# Designing a minibinder against Sphingomonas heme oxygenase

The target is a heme oxygenase from Sphingomonas, an enzyme that breaks down heme. The site is formed mostly by helices, with some adjoining loops.

Target sequence: MVVEPRPSETLRARLRAATADDHTRVDELAGRFNLGEHAGYTGFLVAQMRVLPAIEARLMEGPHPPRWEERGRAAALASDLAALGVSSPRPVPILALDTPAERIGAAYVLEGSRLGAAVQSRFVTRSQPEAPRAFLDHGAGQSFWPEFLCWLETQPQETSDLAGMIAGSRATFAAFAHAFET

Starting binder, 72 residues: MKKFKKLKINVQFFPYSDIFEKLLNLIDLNPKKYAKKIIKILEKLEKNLDKFPKASRNAIIFLKELFKEELK

Predicted starting complex, target first:
């Protein structure tokens, strides 16, 4: 019996493929916020505040990528909102992320957003040079994403582990989609 | 030009492809050091703009103009 090769051998490639539509949908919803204007940027950060700290709190249970205690962005986000004069918004409900695999999948989404933040930061800098950017600039130049990817490939890779990671990633994308919609 | 102020640029998440990821990693690591390589990758992505969501297309256009300015 001939076994067909898988489309890819890496967890990153499999997660990216399985969640591509979720990713596209969230980016389209995020596009509702014009980062070139004060109100759009503030609303974008408010939406982030409704999701990111709660997910980071869930990820405290592990497993943890290298430099975990340096990766959290909730404090930087809170600092930016304080500088913008915005009260803490009510968080959206998020799924429990009960398994290690689901938490790894959630971390994949959070860490992946760092590269998008580099683009967003440059746009905000040019359009609103006095805007606070601690959240968008967090971890810049520290290679957190490549380091996360190396760590990701060392995780358990059974079929049920991948399914859990996909579920955790999709739940995380859904939380952000909900925050950007509302 | 004021065209960037009304451009909706909001790329929230990670790259759609290996080449886009390479671009974003170089921007994150050291955009001044890698500016010429960044521009070459942006030119390559620009040839396939129609394959990207509108926000990503706008980001590619914005970054290309930004890094052209930084080379001057």
């Amino acid at each position: 019996m001939v076994v067909e090769p898988r489309p890819s051998e890496t967890l990153r490639a499999r997660l990216r493929a399985a969640t591509a539509d979720d990713h596209t949908r969230v980016d389209e919803l995020a596009g509702r916020f014009n980062l070139g204007e004060h109100a759009g940027y503030t609303g974008f950060l408010v939406a982030q505040m409704r999701v990111l700290p709660a997910i980071e709190a869930r990820l405290m249970e592990g497993p943890h990528p290298p430099r975990w205690e340096e990766r959290g962005r909730a404090a930087a986000l809170a600092s930016d909102l304080a500088a913008l004069g915005v009260s803490s918004p009510r968080p959206v409900p998020i799924l429990a992320l009960d398994t290690p695999a689901e938490r790894i999948g959630a971390a994949y989404v959070l860490e992946g957003s760092r590269l998008g933040a580099a683009v967003q930061s440059r746009f905000v800098t040019r359009s609103q040079p006095e805007a606070p950017r601690a959240f968008l600039d967090h971890g810049a130049g520290q290679s957190f994403w490549p380091e996360f990817l190396c760590w990701l490939e060392t995780q358990p890779q059974e079929t049920s582990d991948l399914a859990g990671m996909i579920a955790g990633s999709r739940a995380t994308f859904a939380a952000f989609a909900h925050a950007f919609e509302t | 030009m004021k065209k960037f102020k009304k451009l909706k640029i909001n790329v929230q998440f990670f790259p759609y492809s290996d080449i886009f990821e390479k671009l974003l990693n170089l921007i994150d690591l050291n955009p001044k050091k890698y500016a010429k390589k960044i521009i070459k990758i942006l030119e390559k992505l620009e040839k396939n703009l129609d394959k990207f969501p509108k926000a990503s297309r706008n980001a590619i256009i914005f970054l290309k103009e930004l890094f052209k300015e930084e080379l001057k």

All structures and outcomes here come from computation, not from experiment. Every substitution is in the binder, and each mutant is compared with the reference, the best design so far.

## N25Y and L66E

Q: Is there any binding benefit from N25Y with L66E?

A: Yes, a predicted benefit, and this mutant becomes the reference. In helix 1, N25 only grazes the target, whereas Y25 packs on target P146 and hydrogen-bonds to S143. In helix 3, E66 keeps leucine's packing on target R122 and adds a salt bridge. Either substitution could be responsible.

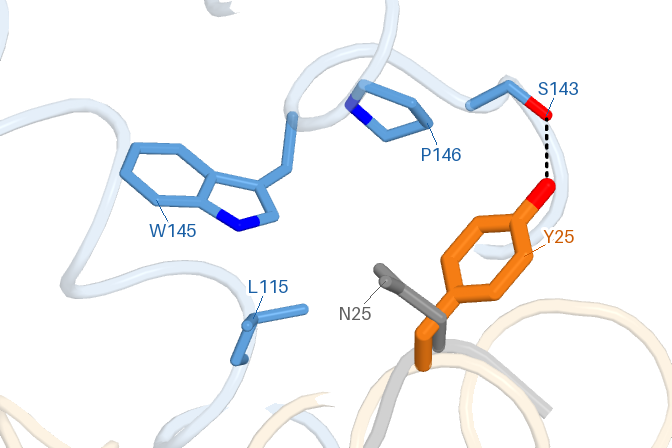
N25Y beside target L115, S143, W145 and P146, with the old side chain gray, the new one orange and target residues blue. Throughout, dashed lines are the polar contacts of just the one model drawn; the text follows the consensus of the predictions, so the two can differ.

## D28Y

Q: Is D28Y expected to enhance or reduce affinity?

A: Neither, so the reference stays. In helix 1, D28 touches target A118 and makes a backbone hydrogen bond with G141. Tyrosine keeps both and reaches target R114, L115, G139 and A140. Binder Y25 loses its hydrogen bond, which may offset the gain.

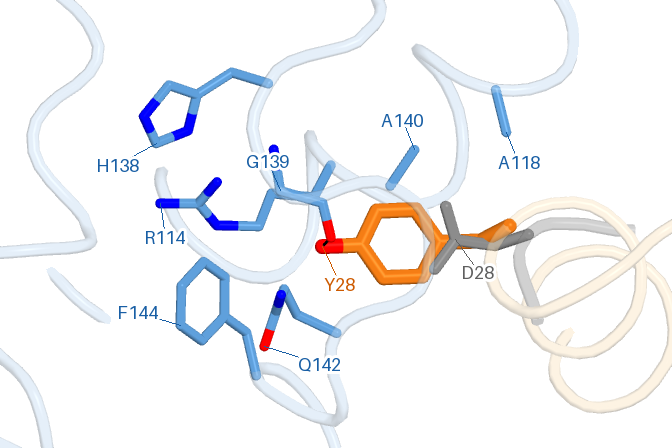
D28Y near target R114, A118, G139 and A140.

## E21R

Q: Is E21R likely to harm binding?

A: Yes, likely very harmful. E21, in helix 1, forms salt bridges with target R12 and R16 and a hydrogen bond with W145. Arginine loses these and brings positive charge close to both target arginines, so repulsion probably adds to the damage.

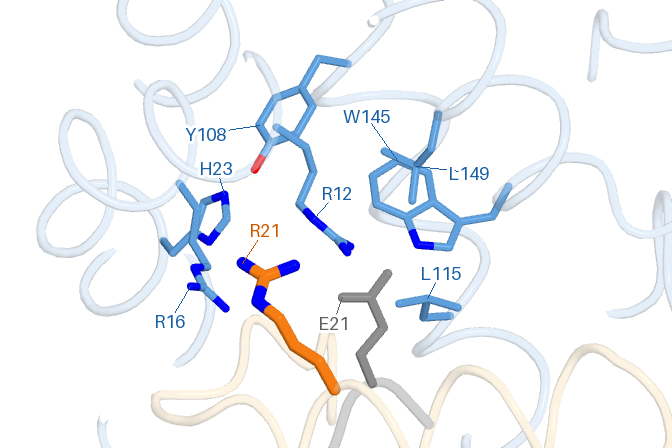
E21R near target R12, R16 and W145.

## L7F and F14L

Q: Do L7F and F14L loosen the binder's hold?

A: No, the predicted hold is about the same. Both lie in the binder's long loop. F7 packs on target F123, which leucine only brushes, while L14 loses phenylalanine's backbone hydrogen bond to target H23. Neither is kept.

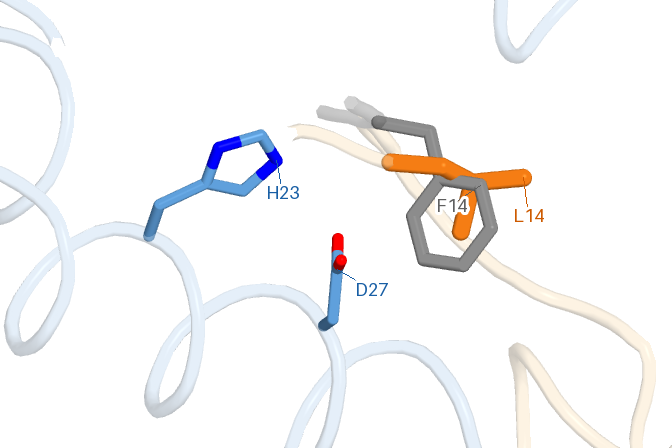
F14L near target H23 and D27.

## F14L

Q: If I introduce F14L alone, does binding go down?

A: No, it is predicted to hold steady. This time L14 keeps the backbone bond to target H23 and packs on Y108, G112 and W145. The position apparently does not need an aromatic ring.

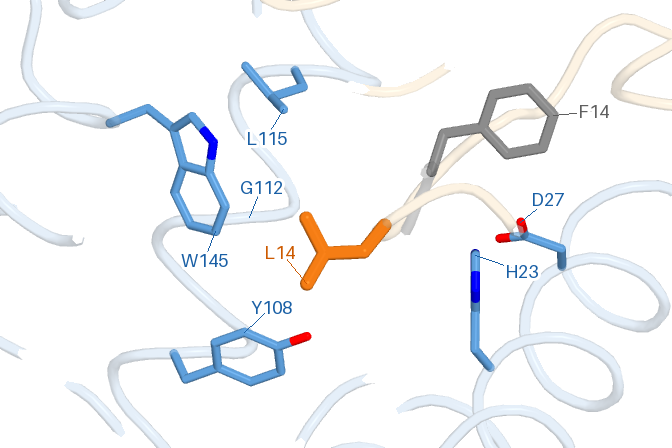
F14L among target H23, Y108, G112 and W145.

## F67D

Q: Does F67D offer any binding benefit?

A: None. It is a predicted liability. F67, in helix 3, packs on target R122. Aspartate hardly reaches that arginine despite its complementary charge, and binder E66 also stops packing there. The combined loss may explain the decline.

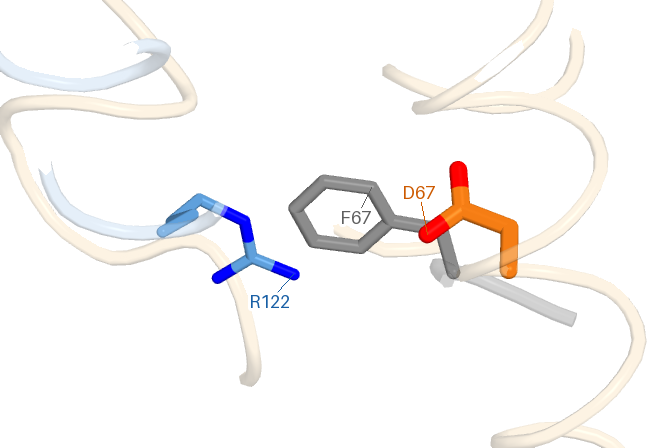
F67D beside target R122.

## F13K and Y16L

Q: Are F13K and Y16L together expected to raise or lower affinity?

A: They are expected to lower it. In the loop, F13 fills a largely hydrophobic pocket lined by target H23, V26, V109, S113, F173 and F176. Lysine retains only a backbone bond to H23, and its charge probably suits the pocket poorly. L16 also loses tyrosine's hydrogen bond to target D27, so the blame cannot be assigned.

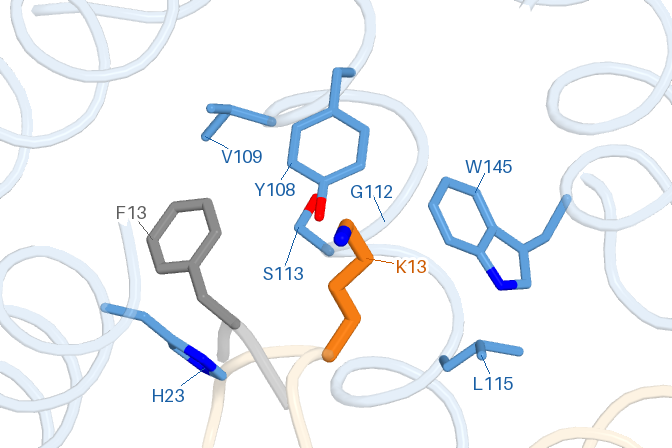
F13K near target H23, V109, G112 and S113.

## V11L, F13A, F14P and I27V

Q: Is combining V11L, F13A, F14P and I27V likely to be harmful?

A: No, likely beneficial, and this becomes the reference. Where valine makes only light contact, L11 packs on target G116 and V119, and its backbone bonds to Q120. A13 gives up much of the pocket but still touches target H23 and F173. P14 keeps the backbone bond to H23 and packs on target Y108, G112 and F173, perhaps also stiffening the loop. Position 27, in helix 1, remains marginal. No substitution can be credited alone.

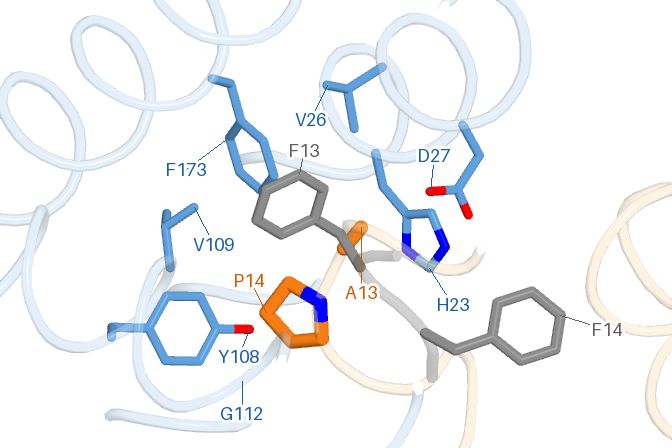
F13A and F14P among target H23, D27, Y108, G112 and F173.

## K6L and L63S

Q: Do K6L and L63S weaken the hold on the target?

A: Yes, the predicted hold is far weaker, and the mutant cannot be placed on the target reliably. Loop residue K6 only skims target N34, whereas L63, in helix 3, packs on target V119. Losing that hydrophobic side chain is a plausible cause, but is not tested separately.

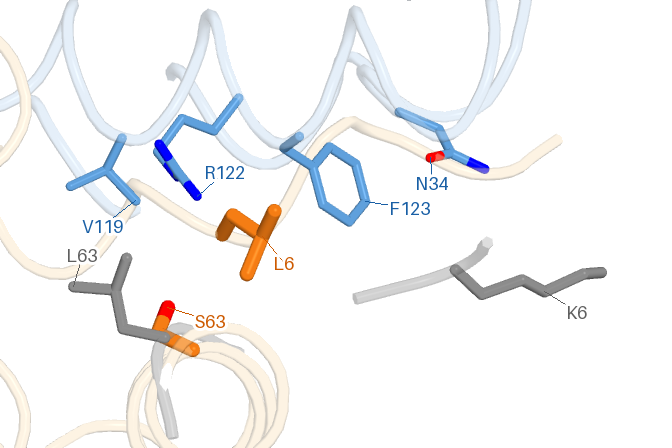
K6L and L63S laid onto the earlier design's pose, near target N34, V119, R122 and F123.

## D18S and F62L

Q: If I introduce D18S and F62L, does binding fall?

A: Yes, it is predicted to drop sharply. In helix 1, S18 loses aspartate's salt bridges with target R12 and R16. In helix 3, F62 rests on target V119, R122 and F123, while leucine touches F123 and R126 instead. Binder N10 also loses hydrogen bonds. Either substitution may contribute.

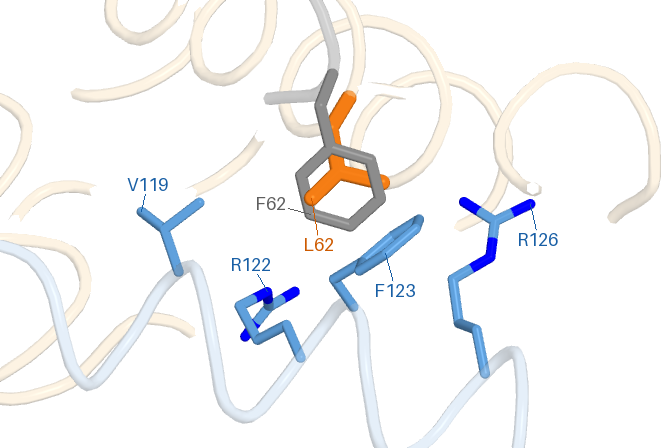
F62L near target V119, R122, F123 and R126.

## A13G, P14A, Y16V and S17I

Q: Is there any binding benefit from A13G, P14A, Y16V and S17I?

A: None. The set is a large predicted liability, and the binder sits differently. Loop positions 13, 14 and 16 lose all steady contact, including with target H23, although I17 packs on target R16 more than serine does. Adding glycine and removing proline may leave the loop too flexible.

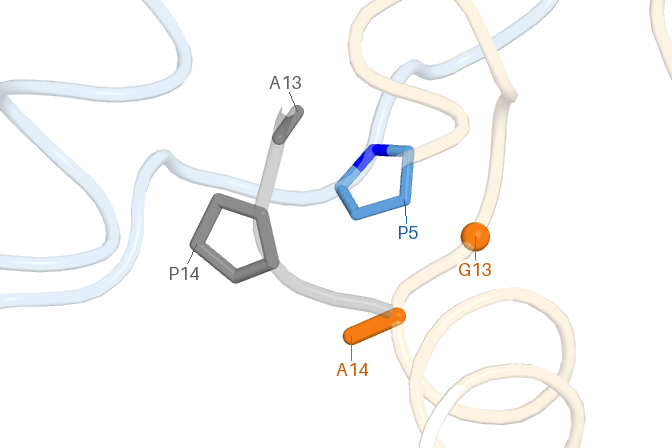
A13G and P14A near target P5, with the old binder laid onto the new pose.

## F67D

Q: In the current reference, is F67D expected to enhance or reduce affinity?

A: Neither, and it is not kept. Position 67 again loses its packing on target R122, yet without the earlier penalty. Binder E66 has already stopped packing there in this reference, which may leave less to lose, but the contacts do not settle it.

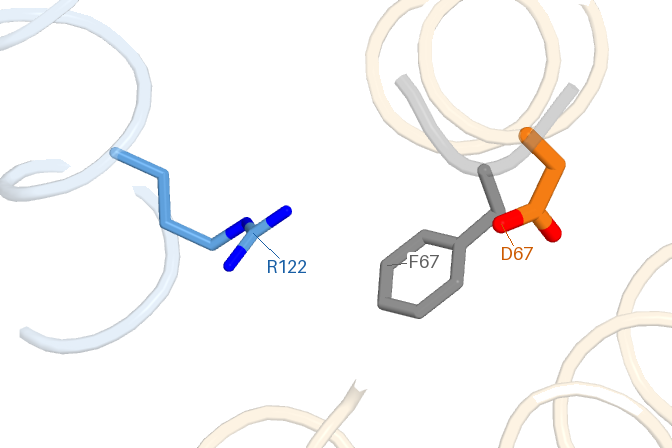
F67D next to target R122.

## F62S

Q: Is F62S likely to harm binding?

A: Yes, likely very harmful. Small, polar serine cannot replace the ring's packing on target V119, R122 and F123. The binder shifts, and its N10 loses hydrogen bonds to the backbone of target A30 and F33. This lone substitution suggests that F62 anchors the pose.

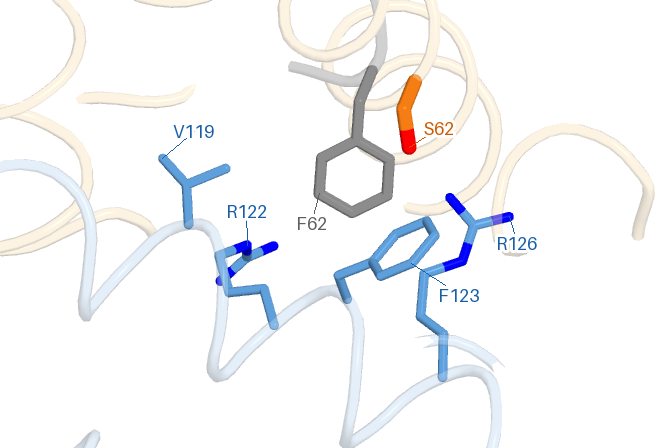
F62S near target V119, R122, F123 and R126.

## Y16Q

Q: Does Y16Q reduce how well the binder holds on?

A: No, the predicted hold becomes firmer, making this the reference. Tyrosine at this loop position packs only on target H23, whereas glutamine lies against target R16, A20 and H23. A slimmer, flexible polar side chain may fit this surface better.

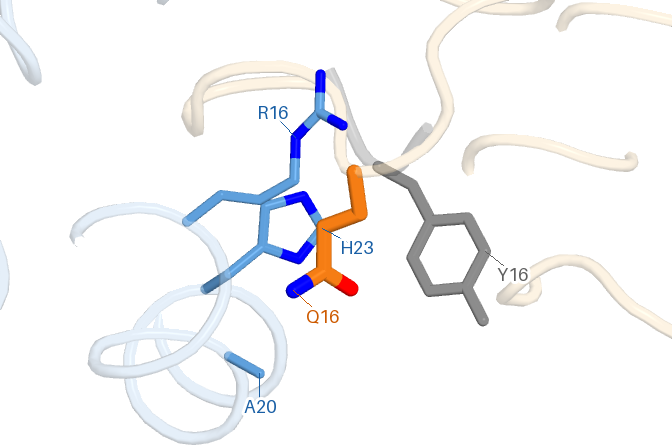
Y16Q beside target R16, A20 and H23.

## D28Y

Q: If I introduce D28Y now, does binding go down?

A: No, it is predicted to hold steady. Tyrosine again adds contacts with target R114, L115, G139 and A140, while binder E21 and Y25 lose some packing. More contacts at one position need not improve the whole.

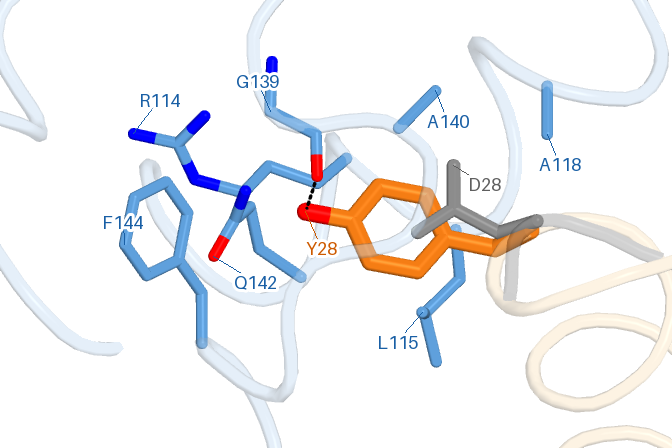
D28Y near target R114, L115, A118, G139 and A140.

## D28Y and I61L

Q: Does pairing D28Y with I61L bring any binding benefit?

A: No predicted benefit, and no harm. Y28 makes the same added contacts and, like aspartate, keeps the backbone bond with target G141. Position 61, in helix 3, has no lasting target contact as isoleucine or leucine.

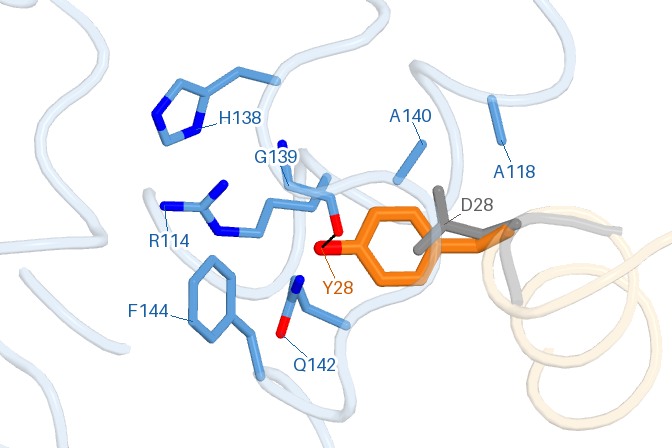
D28Y near target R114, A118, G139 and A140.

## L29K

Q: Is L29K expected to enhance or reduce affinity?

A: Neither, so the reference stands. In helix 1, lysine keeps leucine's packing on target G141 and adds hydrogen bonds to its backbone and to target S143. These may gain little because water competes for the same groups.

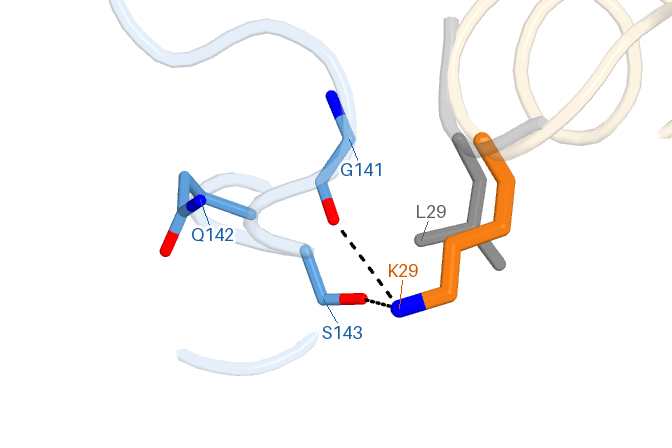
L29K beside target G141, Q142 and S143.

## The final design

The best design carries V11L, F13A, F14P, Y16Q, N25Y, I27V and L66E. It is predicted to bind far better than the start, with a confidently modelled interface.

Final sequence: MKKFKKLKINLQAPPQSDIFEKLLYLVDLNPKKYAKKIIKILEKLEKNLDKFPKASRNAIIFLKEEFKEELK

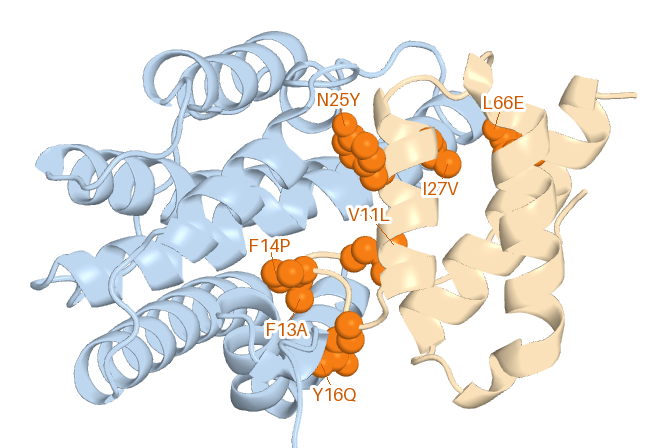
The final complex, with the target pale blue, the binder pale orange and side chains that differ from the start as orange spheres.

## What this target wants

The predictions favor acidic residues at binder positions 18 and 21, facing target R12 and R16, and hydrophobic bulk at 62 and 63, against target V119 and F123. The evidence is clearest for E21 and F62, each changed alone.

In the binder's loop, they favor L11, A13 and P14 as a set, with backbone bonds to target Q120, D27 and H23, and glutamine at 16. Binder Y25 against target P146 and E66 opposite target R122 are favored as a pair.

They disfavor positive charge at 21 and serine at 62 and, less certainly, lysine or glycine at 13 and serine at 18 or 63. Aspartate at 67 is neutral at best, and the extra contacts from Y28 or K29 bring no predicted gain.